# Recognition of a charged surface on a bacterial endonuclease

A surface rich in lysine and arginine offers a binder many partners, but each charged group must give up some of its water to form a contact. The site on this bacterial endonuclease posed that problem, with glutamates and exposed aromatic rings lying among its basic side chains.

Target sequence: MAKANKWFVYIIETQNGKLYTGITTDVERRFEEHKNDPKGAKFTKANPPKKIRFTEEHPDRSSASKREAQIKKLTRPQKLTLIKKS

Starting design, a helical minibinder of 91 residues: SNEEDDEAIDRVINLLDMDMPDEAAAAAIVDSMTLNAAQQLESTLAVKLAAIEAGEADLGETPEQRRRTRRLLRRVLRRTRRVLRRLRRAQ

The predicted pose of the binder on its target:
């Protein structure tokens, strides 16, 4: 069977410095979705995405999903350490 | 195709991971999923829900945001499981 798309774990920094972790098959598209979200314009305008701080490639969704959960447990300093090592 | 399945899963995850989640749009995609996509989505949502129920959350989430997310994920997971049962019966 053909292999599925590669999956990515990402961290996006918002303008007020919050760090959001997620997974996607296309990090650039996901960033643009956060930035241009028409239903979230009220909330995203208050704290829009600033930049992608971290990406990590995974061979499948299951691997990315497990890693996402691990990263979400980290404190902000621990996430910043992860970002610096990448 | 596996690529189309991944794109469907990715779209549902993204719709649920917004400041204003679009549950109706997510449900429509779930209703049209292949067996493979629904199985993988069920696994992803179950992991996300288990983390919230264990008290694990992204930093910066308020308790209210976590409760809304928990309830949303439970509804979509229940729908995904219904779709899975339908698709498995059709095999």
């Amino acid at each position: 069977m053909a292999k599925a798309n590669k999956w990515f774990v990402y961290i996006i920094e918002t303008q007020n410095g919050k760090l959001y972790t997620g997974i996607t098959t296309d990090v650039e598209r996901r960033f643009e979705e956060h930035k241009n979200d028409p239903k979230g314009a009220k909330f995203t305008k208050a704290n829009p995405p600033k930049k992608i701080r971290f990406t990590e490639e995974h061979p499948d969704r299951s691997s990315a999903s497990k890693r996402e959960a691990q990263i979400k447990k980290l404190t902000r300093p621990q996430k910043l350490t992860l970002i610096k090592k990448s | 195709s596996n690529e189309e399945d991944d794109e469907a899963i990715d779209r549902v995850i993204n719709l649920l991971d917004m400041d204003m989640p679009d549950e109706a749009a997510a449900a429509a995609i779930v209703d049209s999923m292949t067996l493979n996509a629904a199985q993988q989505l069920e696994s992803t949502l179950a992991v996300k829900l288990a983390a919230i129920e264990a008290g694990e959350a992204d930093l910066g989430e308020t308790p209210e945001q976590r409760r809304r997310t928990r309830r949303l994920l439970r509804r979509v997971l229940r729908r995904t499981r219904r779709v899975l049962r339908r698709l498995r019966r059709a095999q």

All structures and effects on binding described here were computed, not measured in a laboratory.

In the starting model, the binder's helix 1 lay against target strand residues W7 and I23 to T25 and the helical residues R29, R30 and E33. The following loop reached target F43, while helix 3 and the loop after it faced the target between R61 and K79. Each variant was made from the best binder so far, called the reference, and compared with it.

## 1. M18R+K48D+A57D

Binder K48, in helix 3, formed a salt bridge with target E68 while lying near target K72. The loop residues M18 and A57 only grazed target D37 and K72, respectively. Due to the three mutations, the predicted interaction was undermined. No reliable pose emerged. An aspartate at position 48 may have repelled target E68, although that mutation was not tested alone.

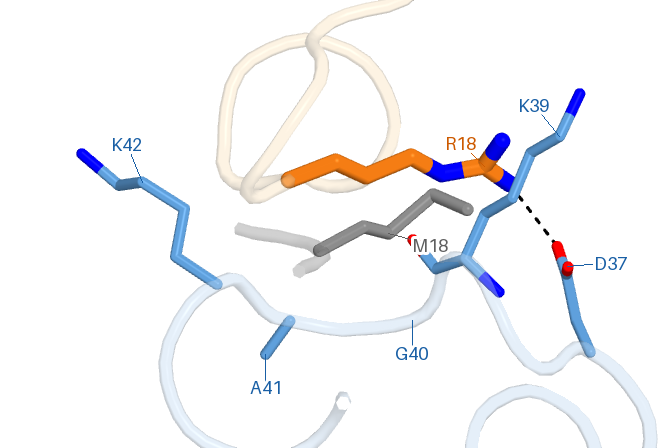
M18R, with the old side chain in gray, the new one in orange, and target residues including D37, K39 and K42 in blue. Dashes in these pictures mark polar contacts in a single prediction; only those that persist from model to model count as bonds in the text.

## 2. E7Y+D10Y+D58L

In helix 1, E7 brushed target N5, whereas D10 rested on target W7, hydrogen-bonded to target T24 and T25, and paired with target R29. The binder's loop residue D58 touched target K72 and formed a salt bridge with target K79. With these mutations, the complex was expected to be less stable. Its geometry was uncertain, but losing two well-paired carboxylates was a plausible cause.

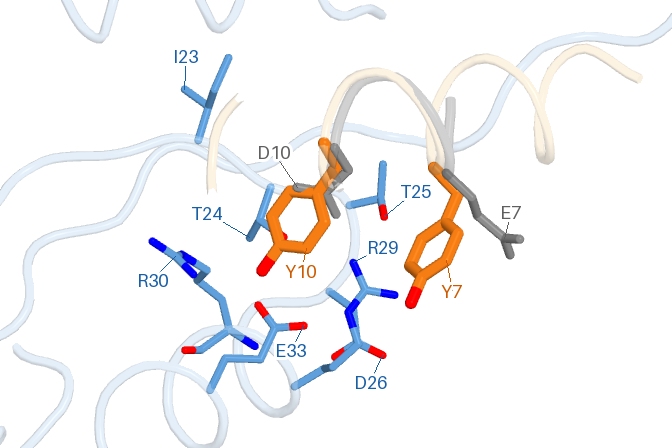
D10Y and E7Y, overlaid on the reference pose near target T24, T25, R29 and R30.

## 3. D6Q

Binder D6, early in helix 1, lay against target N5 and W7 and hydrogen-bonded to the tryptophan. The D6Q variant showed reduced predicted binding and could not be placed with confidence. Glutamine can also accept hydrogen bonds, so the short reach or the charge of aspartate probably mattered.

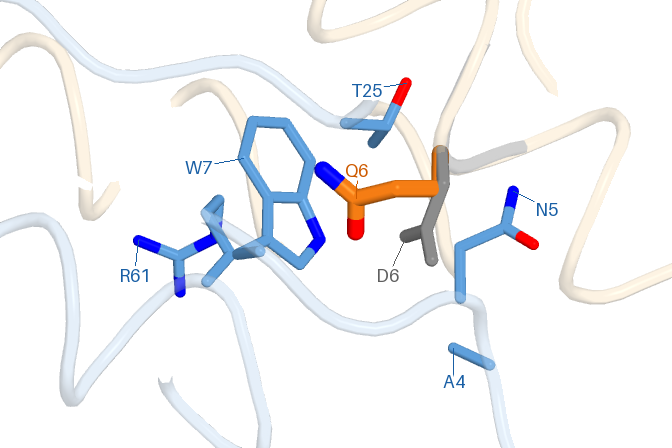
D6Q, overlaid on the reference pose near target N5, W7 and R61.

## 4. T44Q

Binder T44, in helix 3, hydrogen-bonded to target R61. T44Q was computed to be unfavorable. The model left the new contacts unresolved, but a longer, more flexible side chain may have been unable to hold an oxygen where the arginine could use it.

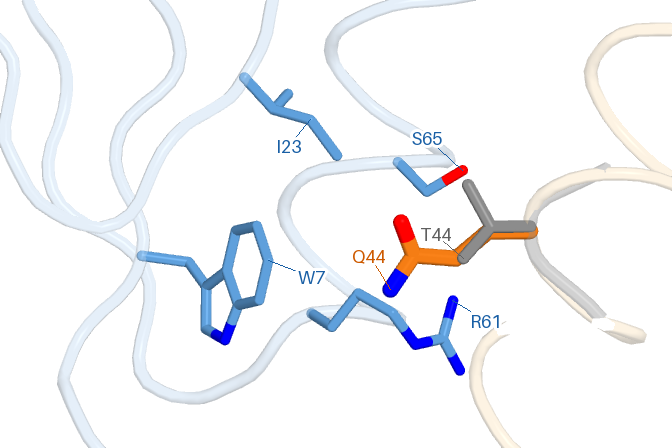
T44Q, overlaid on the reference pose near target R61 and S65.

## 5. E3D+M20D+T44A

Near the start of helix 1, E3 made marginal contact with target N5. The loop residue M20 leaned on target F43, and binder T44 engaged target R61. The mutations together weakened the modelled interaction and left no dependable pose. The loss of either a nonpolar partner for the aromatic ring or a hydroxyl for the arginine could have been responsible.

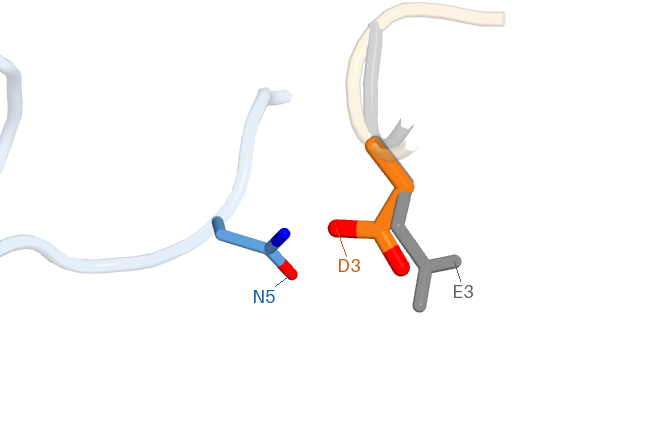
E3D, overlaid on the reference pose beside target N5.

## 6. D10P

Binder D10 linked helix 1 to target W7, T24, T25 and R29, in part through a hydrogen bond to the T25 backbone. Assuming the binder acquired D10P, the complex was predicted to be less stable. No clear arrangement was found. Proline lacks both the carboxylate and the backbone NH that a helix needs, so it may have disturbed contacts and fold alike.

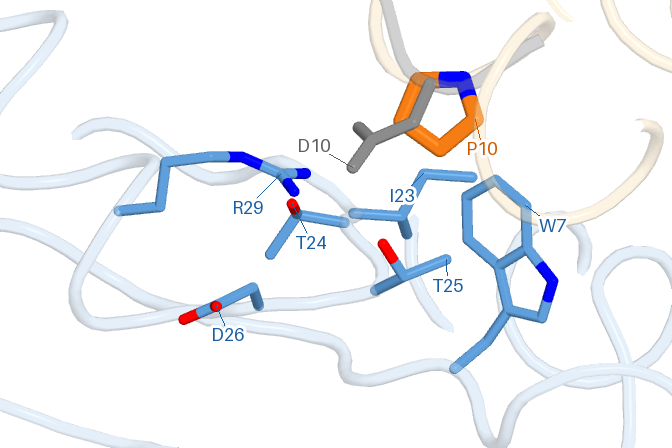
D10P, overlaid on the reference pose near target W7, T24, T25 and R29.

## 7. D58G

In the loop after helix 3, D58 contacted two target lysines, K72 and K79. The D58G variant was predicted to bind less well, and its placement was uncertain. Glycine could not keep the salt bridge and probably also made the loop more costly to order.

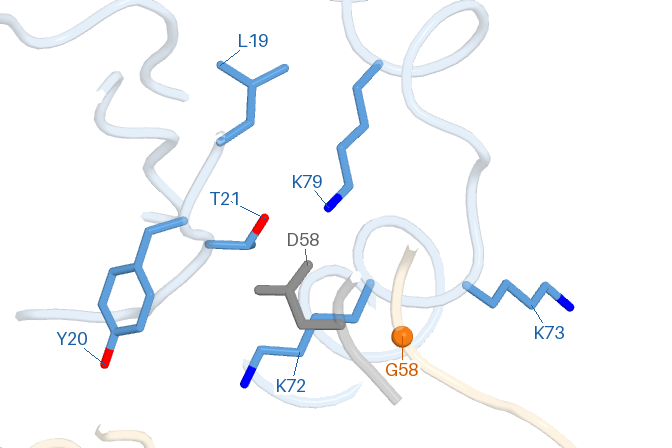
D58G, shown with target Y20, T21, K72 and K79.

## 8. D6V

This mutation placed a branched hydrocarbon where binder D6 had met target N5 and W7. The predicted effect was unfavorable, with no trustworthy pose. Although a nonpolar group might seem suited to a tryptophan, the valine side chain cannot hydrogen-bond, and that loss may have outweighed any packing gained.

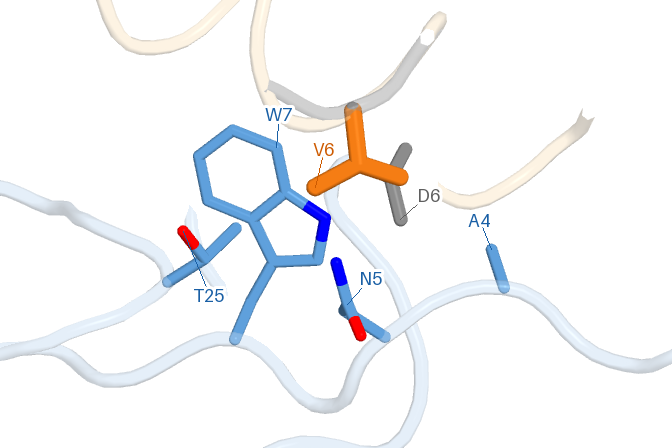
D6V, overlaid on the reference pose near target N5, W7 and T25.

## 9. D58K

D58K reversed the charge of the binder residue beside target K72 and K79. Due to this reversal, the computed interaction was undermined. The new contacts could not be assigned, but repulsion among lysines was likely. Together with the glycine result, this suggested that the carboxylate itself was useful. The starting design was still the reference.

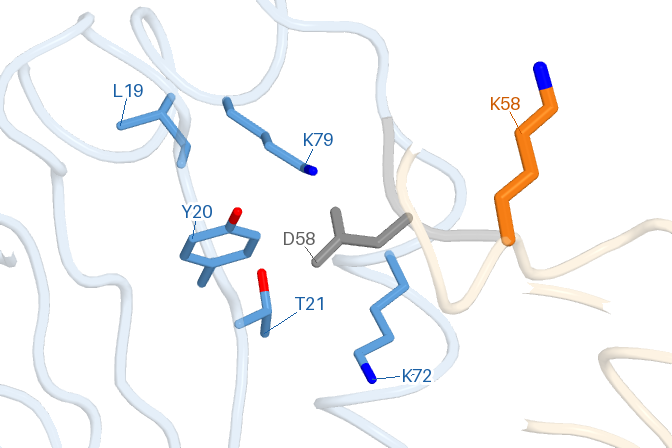
D58K, overlaid on the reference pose near target Y20, K72 and K79.

## 10. N14S+A51T+L59E

In helix 1, N14 hydrogen-bonded to target R30 and E33. A51, in helix 3, had no steady partner, and the loop residue L59 lay against target T75 and R76. With all three mutations, the complex was predicted to be far more stable, and this variant became the reference.

Binder S14 still touched target R30 and kept the hydrogen bond to target E33, while T51 reached target K72. Binder E59 formed a salt bridge with target R76, rested against target strand residues K18 and L19, and hydrogen-bonded to the L19 backbone. Its neighbor D58 shifted its packing from target K72 to Y20. Firmer anchoring of this loop was an attractive explanation, but no mutation could be credited separately.

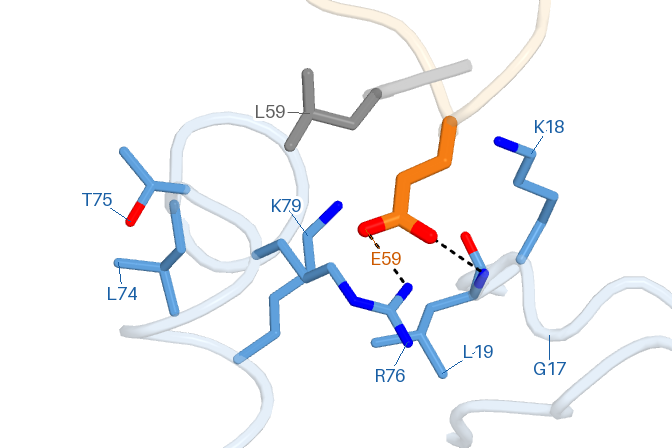
L59E, shown with target K18, L19, T75 and R76.

## 11. S14Q+Q40Y+T44A

Binder S14 contacted target R30 and E33, and in helix 3 both Q40 and T44 hydrogen-bonded to target R61. The variant showed greatly reduced predicted binding and had no well-defined pose. Replacing both polar partners of that arginine may have been costly, as may the longer side chain at position 14.

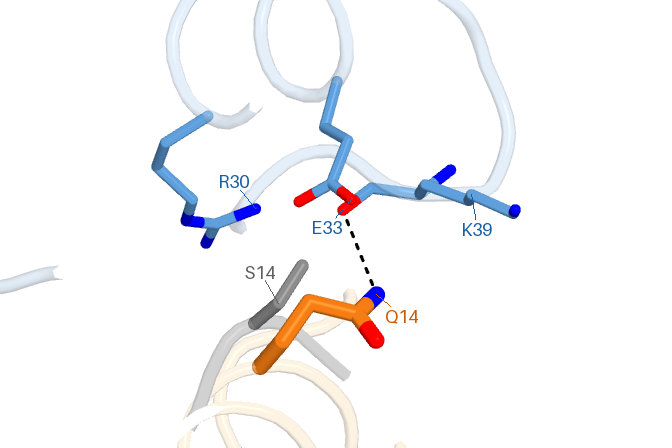
S14Q, shown with target R30, E33 and K39.

## 12. E56F

The binder's loop residue E56 lay against target K73, although the salt bridge they had shared in the starting design was absent from the reference. E56F was computed to be favorable and was carried forward into a new reference.

F56 kept the contact with target K73, and binder M18, in the other contacting loop, gained one with target E33. The methylene groups of lysine offer a nonpolar surface, which an aromatic ring may have covered at a lower desolvation cost than an unpaired carboxylate.

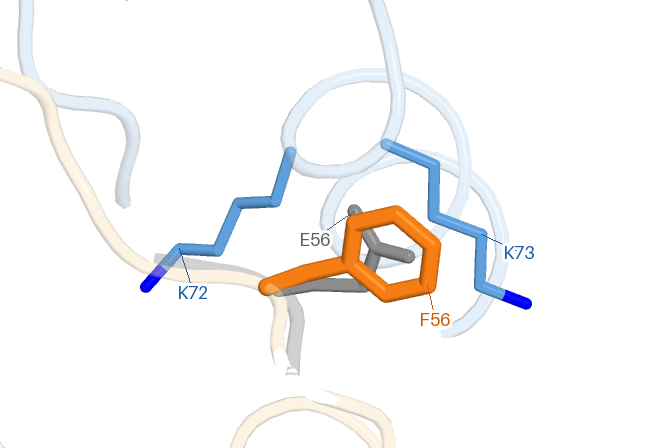
E56F, shown with target K72 and K73.

## 13. E7D+M18P+K48H

Binder E7 scarcely reached target N5, M18 now nestled against target E33, H34 and D37, and K48 paired with target E68. These mutations severely undermined the predicted interaction, and no reliable pose remained. Proline may have distorted the loop, and histidine, shorter and mostly neutral, was probably a poor substitute in the salt bridge. Their effects could not be separated.

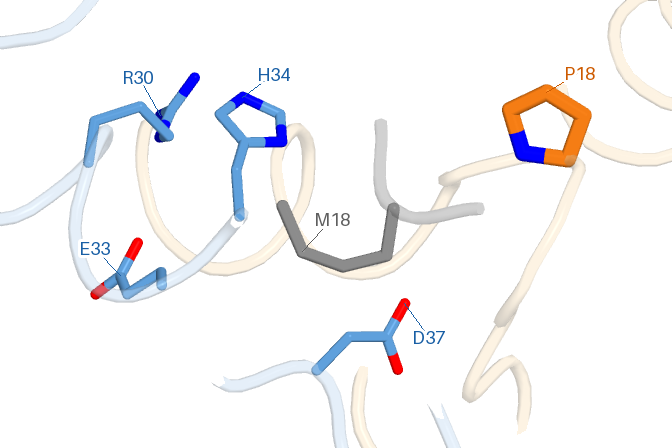
M18P, overlaid on the reference pose near target E33, H34 and D37.

## 14. E7R+D17N+D19Q

In helix 1, E7 skimmed target N5 and D17 formed a salt bridge with target R30. The loop residue D19 hydrogen-bonded through its backbone to target D37. Assuming the binder acquired all three mutations, the complex was expected to be less stable.

Binder R7 stayed peripheral, and Q19 kept the backbone bond while adding contact with target G40. N17 only grazed target Y10, R30 and H34, and binder S14 and M18 lost packing against the same target helix. The missing salt bridge was a likely contributor, along with a shift toward positive charge opposite a basic surface.

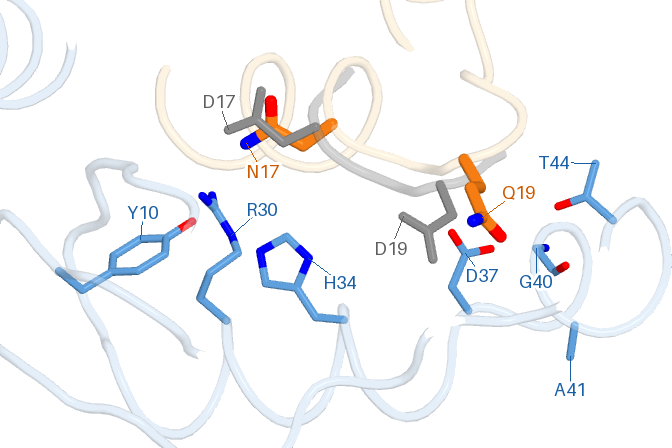
D19Q and D17N, shown with target R30, H34, D37 and G40.

## 15. T44I+F56A+E59D

Binder T44 hydrogen-bonded to target R61, F56 covered target K73, and E59 spanned target K18, L19 and R76. The variant showed sharply reduced binding in the prediction.

I44 touched target R61 without a hydrogen bond, and A56 offered only a methyl side chain to target K72 and K73. D59 kept the salt bridge and a hydrogen bond to the target L19 backbone, but lost its packing and main-chain pairing with that residue. Binder I9 and M18 also lost some contacts. New salt bridges from binder D6 and D22 to target R61 and K39, respectively, did not compensate, which suggested that extra ion pairs could not replace close fit.

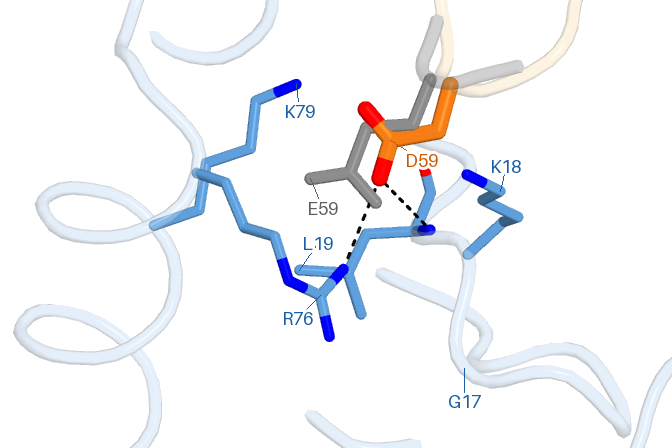
E59D, shown with target K18, L19 and R76.

## 16. S14D

Binder S14 sat between opposite charges, touching target R30 and hydrogen-bonding to target E33. S14D was predicted to be unfavorable. The aspartate gained a salt bridge to the arginine but brought its charge close to the glutamate, and binder M18 lost contact with target E33 and H34. Trading a hydrogen bond for a repulsion probably cost more than the ion pair and new contacts elsewhere returned.

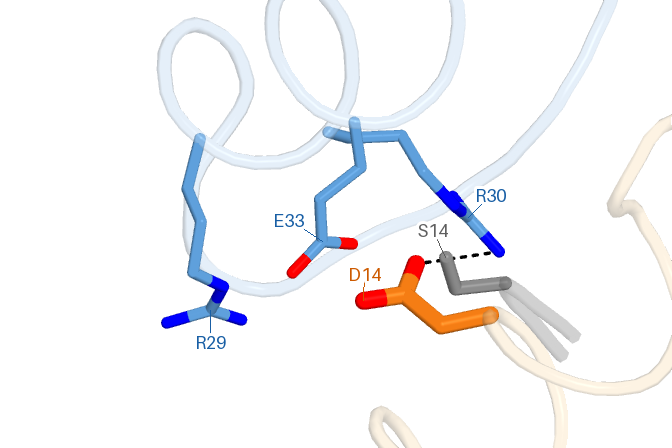
S14D, shown with target R29, R30 and E33.

## 17. D6Y

Binder D6 still touched target N5 and hydrogen-bonded to target W7. Due to D6Y, the modelled interaction was weakened. The ring spread across target N5, K6, W7 and T25 and bonded to the K6 backbone, but the hydrogen bond to W7 disappeared. Binder D19 gained contact with target F43, while M18 again left target E33 and H34. As with glutamine and valine, the specific chemistry of aspartate seemed hard to replace.

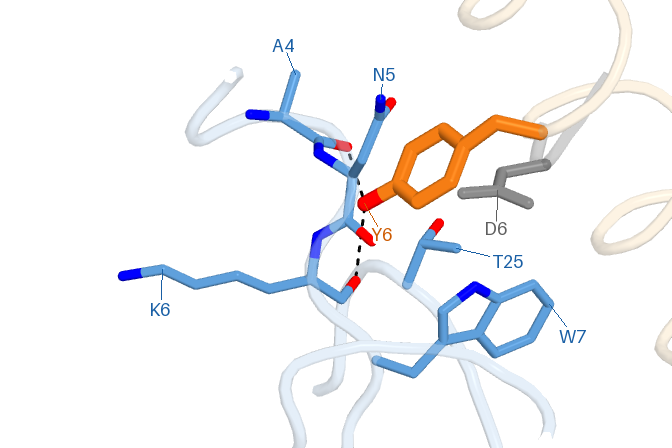
D6Y, shown with target N5, K6, W7 and T25.

## What the target asked of a binder

The best design was variant 12, which carried N14S+A51T+E56F+L59E. Its interface was modelled with confidence, and it was predicted to bind far better than the starting design.

Final sequence: SNEEDDEAIDRVISLLDMDMPDEAAAAAIVDSMTLNAAQQLESTLAVKLATIEAGFADEGETPEQRRRTRRLLRRVLRRTRRVLRRLRRAQ

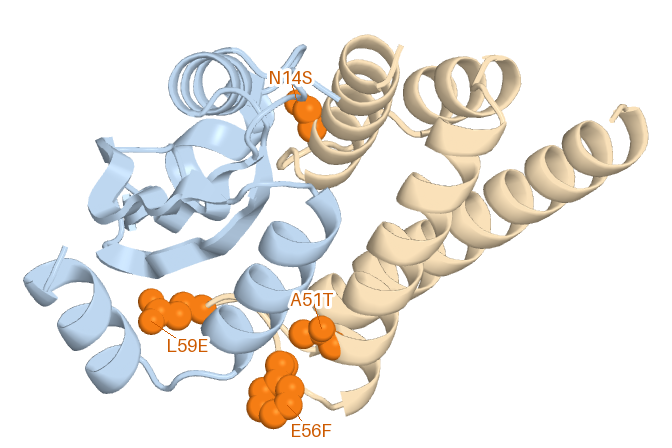
The final complex, with the target in pale blue, the binder in pale orange, and side chains that differ from the start as orange spheres.

Along helix 1, the predictions favored aspartates at binder positions 6, 10 and 17, serving target W7, T24, T25, R29 and R30, and a small neutral hydrogen-bond donor at 14 for target E33. The nonpolar I9 and I13, never mutated, covered target W7, while methionines at 18 and 20 lay against target H34 and F43.

In helix 3, the favored design offered glutamine at 40 and threonine at 44 to target R61, lysine at 48 to target E68, and threonine at 51 to target K72. The following loop presented an aromatic ring at 56 to target K73, an aspartate at 58 that finally paired with target K72, and a glutamate at 59 that joined target R76 to the L19 backbone. Single mutations supported the preferences at positions 6, 10, 14, 44, 56 and 58, whereas the others rested on combined mutations or contacts alone.

The predictions disfavored proline at contact positions, removal or reversal of well-paired charges, larger replacements for the short polar residues at 6 and 44, and an acid beside target E33. Even on this basic surface, they favored negative charge only where the immediate neighbors suited it.